Scientist: The target is an archaeal peroxiredoxin: MQGGARREEGDDKAQRGEEGKEEGQEVHIVLVSKEASRAYPAFVLALGSVAMGAKCKVYCTMDALEIVKKGGASKITLAGAPSLEKYLKDAIAAGVKVTACGPSKEMLIQMGIRKDTLEEGVEFEDVIGFLNEALPAAKKGGMIVFL

The starting binder is a nanobody, numbered sequentially along its chain: QVQLVESGGGLVQAGGSLRLSCAASGRISIFLIMGWYRQAPGKQRELVAAIIVGLTPDYGDFVKGRFTISRGNAKNTVYLQMNSLSVEDTAVYYCAASNNLLAAIFPGRAELWDYWGQGTQVTVSS

In silico complex, binder last:
């Protein structure tokens, strides 16, 4: 298992597609809704993206912040489907970066969102932090998806 | 053309174990979800186990911890370890795979799965 890229491009080995290299795809998903019909597909797409070798982030904002509070995902269900909590936790374990919008302390307090109330593995990220990663990724052909 | 090939079925005495294997061939680099269904005579096909890439497995209620699905190191290979078998486990076991998002959300709905193997018979004698 190779964790890191090491061999930098110091030696003009500039073969495009050498070794069948996969495209360094990045997938950024902005999850706005807590509706099951949007939240479930968001995490399935995230898991599929990682399975295909992409780096994936799910940036939760608005109503979706309820999903990433401790215990929040377990309250969102679809009959006949596993719990959304399973999808969230498995996505984090698979390497999906899950972040929660945190624009201001007043807004977070008003929503009852604090660092110790988020699911383990979820980090705060403001919108500029998100864009600082998403915009360069999009310039390289990455995907930005709103749900 | 995608082809799923099962192996490992057969006759086993009650209380015994079997390990089923499934390998997919074809042009698809990875399946989002793979799993196992079974169908006993006169019954509907029912989910035994499903595994989405990166997720913990999902099992049918009747499994009760006796079976374990796992992915192999080779791409698009899954196994089903079946322990503590009883006569009620006698069935044809089908490997299934899909890149349908709905199948990944509702793995127990057989009609949503895109690809199926021909099945392997498991017979448990008393």

All structures and binding effects here are computed, not measured.

The first mutant changes binder Leu55 to His and Ile105 to Phe. Leu55 touches target Leu47 and Asp90, and Ile105 touches target Tyr40 and Pro41. Is it predicted to improve on the start?

Colleague: No, it is a large step backward, and the starting design remains our reference. No reliable bound arrangement emerges, so neither mutation can be singled out.

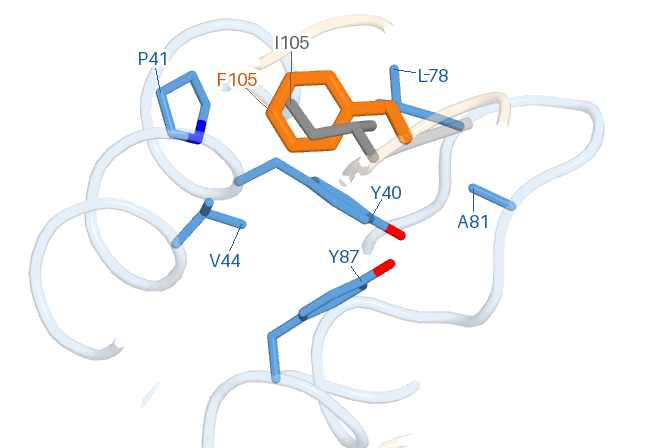
Ile105 to Phe, with the old side chain gray, the new one orange, and target residues including Tyr40 and Pro41 blue. The close-ups each come from a single predicted structure, whose polar contacts are dashed; the text follows the consensus of the predictions, so the two can differ.

Scientist: Does binder Leu55 to Ala alone, beside target Leu47 and Asp90, strengthen, weaken or preserve binding?

Colleague: It greatly strengthens predicted binding and becomes the reference. Alanine keeps both contacts, and binder Asp58 now reaches target Pro82. A smaller side chain probably lets the CDR2 loop settle better.

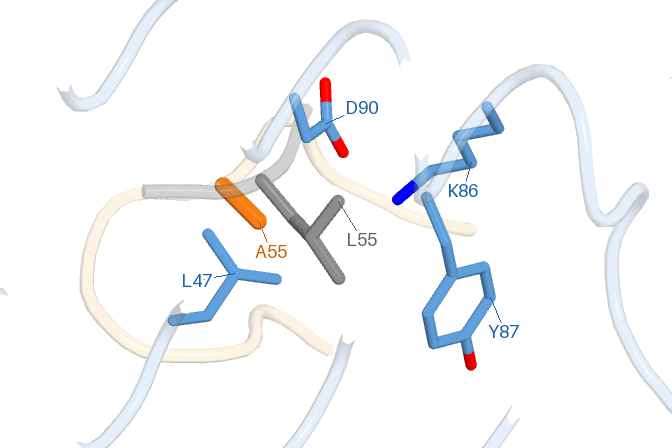
Leu55 to Ala beside target Leu47 and Asp90.

Scientist: Binder Thr56 hydrogen-bonds to target Lys86 and Asp90, while binder Leu101 rests on target Pro41 and Val44. Should we expect improvement from Thr56 to Ala with Leu101 to Phe?

Colleague: No, expect a steep decline. Phe101 adds target Leu45, but Ala56 keeps only the backbone hydrogen bonds, and binder Asp58 leaves target Pro82. Losing threonine's hydroxyl bond to Asp90 may matter, though the ring could also contribute.

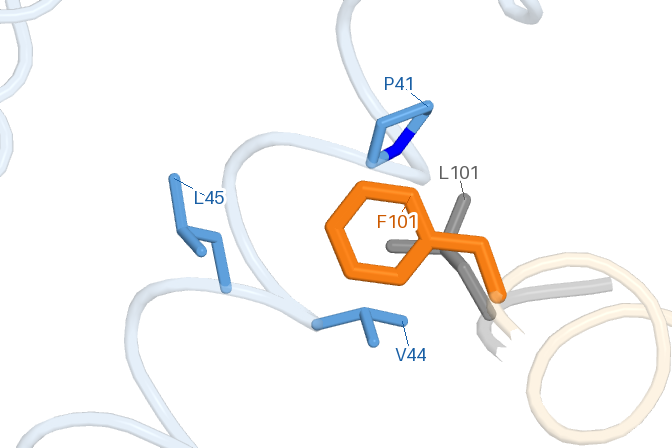
Leu101 to Phe near target Pro41, Val44 and Leu45.

Scientist: Take binder Thr56 to Gly, again by target Asp90, with Phe106 to Arg, whose ring lies against target Leu78, Gly80 and Ala81. Is that a predicted improvement?

Colleague: No, a step backward. Arg106 still touches Leu78 and Ala81 and hydrogen-bonds to the backbone of target Ala79, while Gly56 retains only backbone bonds. The new bond apparently cannot make up for removing both ring and hydroxyl.

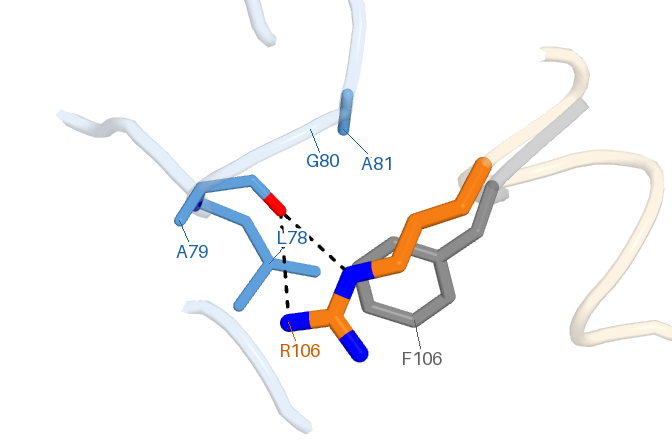
Phe106 to Arg beside target Leu78, Ala79, Gly80 and Ala81.

Scientist: What is your estimate for binder Thr56 to Val with Leu101 to Ile, at the target's Lys86–Asp90 and Pro41–Val44 patches respectively?

Colleague: Much weaker binding, by this estimate. Ile101 keeps leucine's partners, but Val56 touches Asp90 with none of threonine's hydrogen bonds, and binder Asp58 loses target Pro82. Valine has threonine's shape without its hydroxyl, which suggests polarity matters here, although the mutation is not isolated.

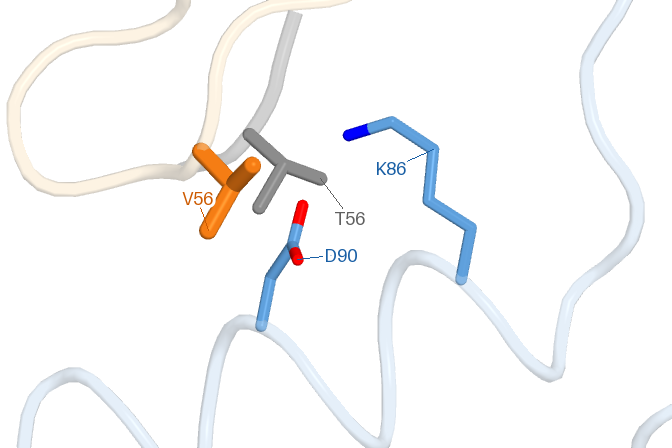
Thr56 to Val near target Lys86 and Asp90.

Scientist: Binder Ala55 meets target Leu47 and Asp90, and binder Ile105 meets target Tyr40 and Pro41. Should Ala55 to Asn with Ile105 to Trp help?

Colleague: No, expect a large decline. The binder cannot be placed with confidence, so contacts offer no explanation. Both side chains grow, making crowding a possibility.

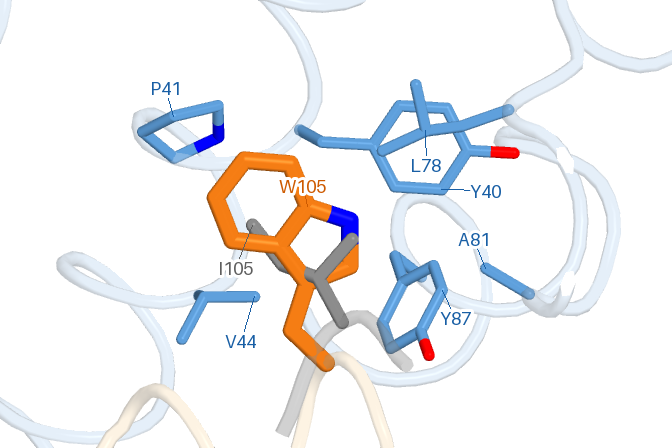
Ile105 to Trp near target Tyr40, Pro41 and Tyr87.

Scientist: Binder Asp58 touches target Pro82, while binder Gly108 has no consistent partner. Is Asp58 to Phe with Gly108 to Ala predicted to beat the reference?

Colleague: Yes, an improvement, and both join Ala55 in the new reference. Phe58 lies against Pro82, binder Thr56 gains a hydrogen bond to target Lys86, and Ala108 makes no lasting contact. An aromatic face may suit proline better than a carboxylate does, or alanine may stiffen CDR3; the credit cannot be divided.

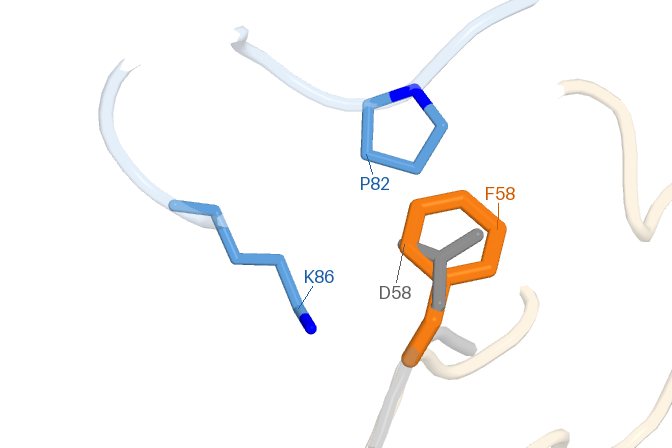
Asp58 to Phe near target Pro82 and Lys86.

Scientist: Binder Leu32 contacts target Val44, and binder Ile52 contacts target Leu47 and Tyr87. How would Leu32 to Asp with Ile52 to Glu affect binding?

Colleague: It weakens sharply in the prediction, with no trustworthy placement on the target. Burying carboxylates against this largely nonpolar surface would probably cost them their water with little in return.

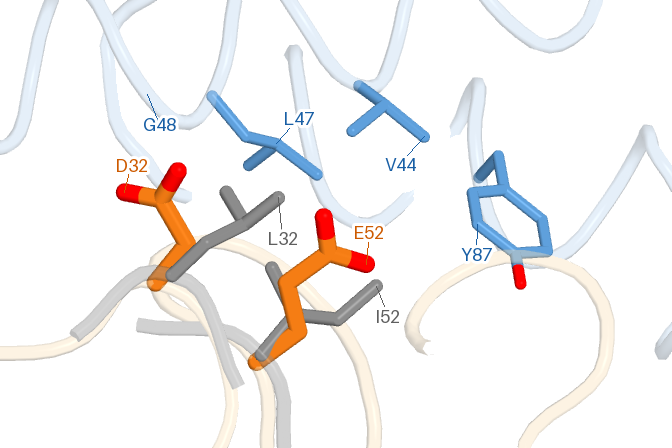
Ile52 to Glu and Leu32 to Asp, overlaid on the reference pose, near target Val44, Leu47, Gly48 and Tyr87.

Scientist: Binder Gly54 only grazes target Asp90 and Ala94. If we introduce Gly54 to Trp, should we expect a gain?

Colleague: No, expect a decline. Tryptophan reaches target Val50 and Ala51, and binder Phe58 adds target Lys86 and Tyr87. However, binder Ile52, Ala55 and Pro107 lose target Tyr87, Leu47 and Pro82, respectively. The bulky ring seems to shift the existing fit.

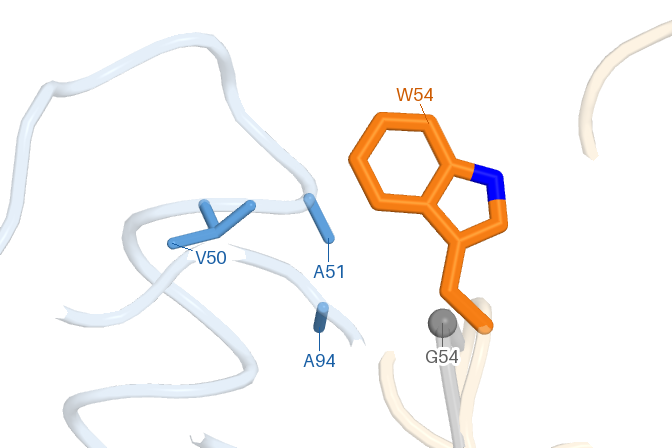
Gly54 to Trp near target Val50, Ala51 and Ala94.

Scientist: Is binder Ala55 to Asn by itself, next to target Leu47 and Asp90, a predicted improvement?

Colleague: No, a large step backward. Asn55 holds no stable contact, binder Ile52 loses target Leu47, and binder Thr56 loses its bonds to target Lys86. A larger, polar group here probably unseats its CDR2 neighbours.

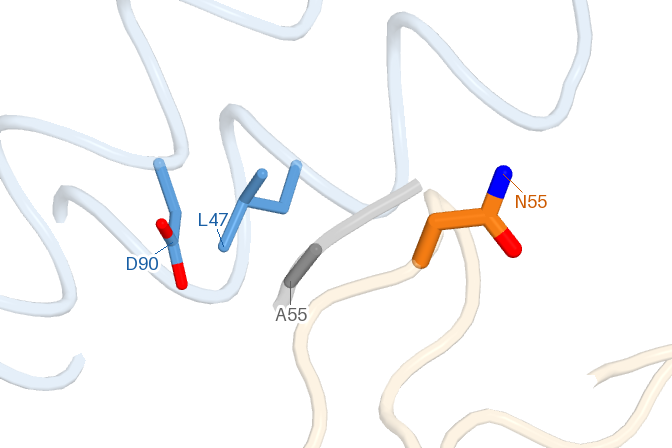
Ala55 to Asn beside target Leu47 and Asp90.

Scientist: What do you estimate for binder Ile105 to Leu, where isoleucine sits against target Tyr40 and Pro41?

Colleague: Far weaker predicted binding. Leucine keeps Tyr40 but trades Pro41 for target Tyr87. Binder Ile30 and Phe58 gain target Met52 and Lys86, while binder Ala104 and Pro107 lose target Val44 and Pro82. The two side chains are equal in size, so isoleucine's branching likely helps position CDR3.

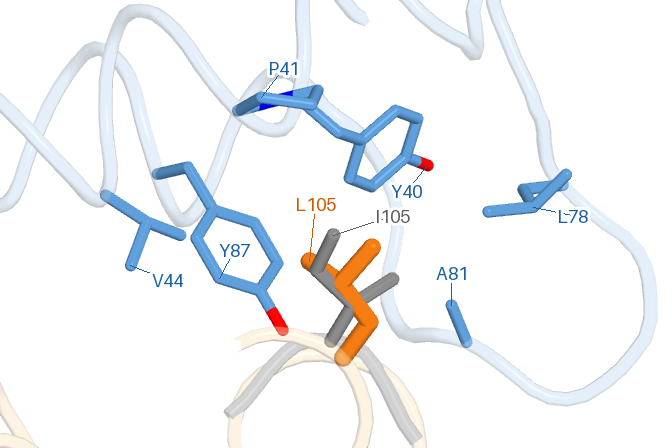
Ile105 to Leu near target Tyr40, Pro41 and Tyr87.

Scientist: Binder Val53 touches target Ala51, and binder Pro57 just brushes target Lys86. Should Val53 to Trp with Pro57 to Asp improve matters?

Colleague: No, expect a steep decline. Trp53 finds no additional partner. Asp57 forms a salt bridge and a backbone hydrogen bond with Lys86, but lies near the like-charged target Asp90. Target Tyr87 passes from binder Ile52 to Phe58, binder Ala55 loses target Leu47, and binder Thr56 loses its backbone bond to Lys86. Repulsion, bulk or an altered loop shape could outweigh the salt bridge.

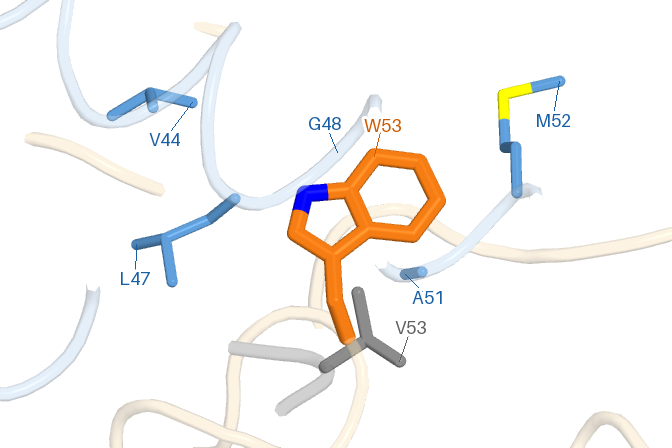
Val53 to Trp near target Leu47, Gly48, Ala51 and Met52.

Scientist: Binder Ile30 rests on target Ala51, and binder Pro107 on target Pro82. Is Ile30 to Arg with Pro107 to Gly predicted to be better?

Colleague: No, far worse. Arg30 replaces packing with a hydrogen bond to Ala51's backbone, Gly107 loses contact, and binder Ala104 leaves target Val44. Reduced nonpolar contact and a looser CDR3 are both plausible causes.

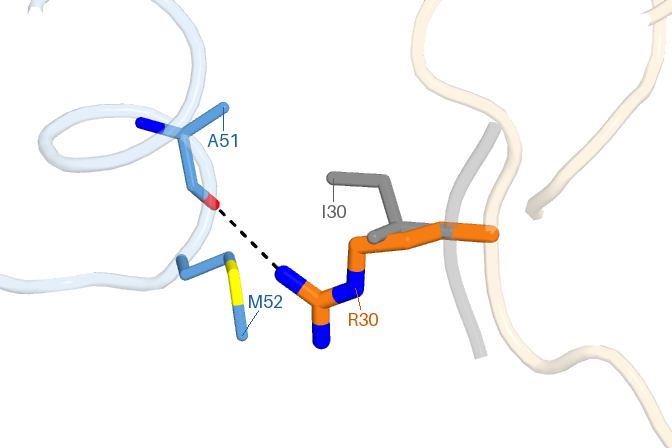
Ile30 to Arg near target Ala51 and Met52.

Scientist: Does binder Pro57 to Tyr, at that glancing contact with target Lys86, strengthen, weaken or preserve binding?

Colleague: It weakens it greatly, by this estimate. The backbone bond to Lys86 moves from binder Thr56 to Tyr57. Binder Phe58 gains target Lys86 and Tyr87, but binder Ala55 loses both partners. Both mutants lacking Pro57 disturb these neighbours, suggesting that proline holds the loop in shape.

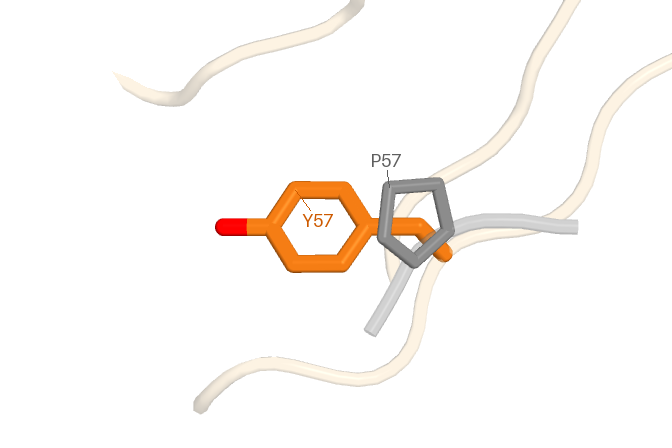
Pro57 to Tyr, with no target residue near enough to be drawn.

Scientist: Binder Ala55 touches target Leu47 and Asp90, while binder Ala108 has no regular partner. Should we expect improvement from Ala55 to Leu with Ala108 to Gly?

Colleague: No, expect a decline. Leu55 keeps only Leu47. Binder Val53 gains that residue too, and binder Pro57 gains a backbone bond to target Lys86, but binder Thr56 loses its Lys86 bonds and its backbone bond to Asp90. This fits a preference for alanine at 55, though Gly108 may contribute.

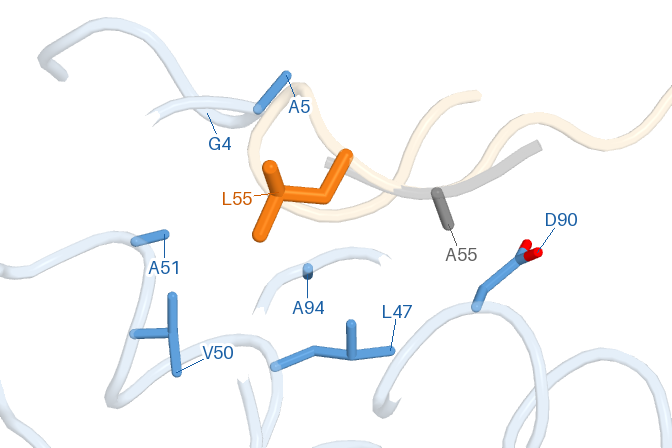
Ala55 to Leu near target Leu47, Val50, Asp90 and Ala94.

Scientist: Which design is best overall?

Colleague: The one carrying Leu55 to Ala, Asp58 to Phe and Gly108 to Ala. It is predicted to bind far better than the start, with moderate confidence in the modelled interface: QVQLVESGGGLVQAGGSLRLSCAASGRISIFLIMGWYRQAPGKQRELVAAIIVGATPFYGDFVKGRFTISRGNAKNTVYLQMNSLSVEDTAVYYCAASNNLLAAIFPARAELWDYWGQGTQVTVSS

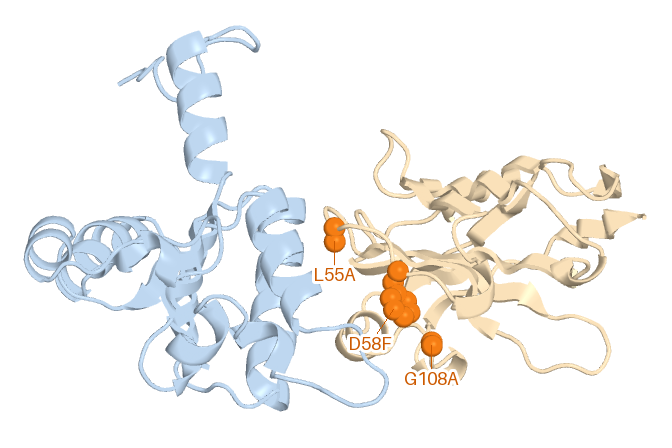
The final complex, with the target pale blue, the binder pale orange and side chains differing from the start as orange spheres.

Scientist: What does this target want from a binder?

Colleague: The predictions favor closely fitted nonpolar side chains against its helices: binder Leu32, Leu101, Ala104 and Ile105 around target Tyr40, Pro41 and Val44, and binder Ile30, Ile52 and Val53 around target Leu47, Ala51 and Tyr87. The rings of binder Phe58, Phe106 and Pro107 cover the target loop from Leu78 to Pro82. In CDR2, they favor a small Ala55, a rigid Pro57 and, judging only from paired mutations, Thr56's hydroxyl bonding to target Lys86 and Asp90.

They disfavor bulk at binder positions 54 and 55, altered branching at 105, and acidic residues placed together at 32 and 52. New contacts generally do not pay when they displace the existing fit.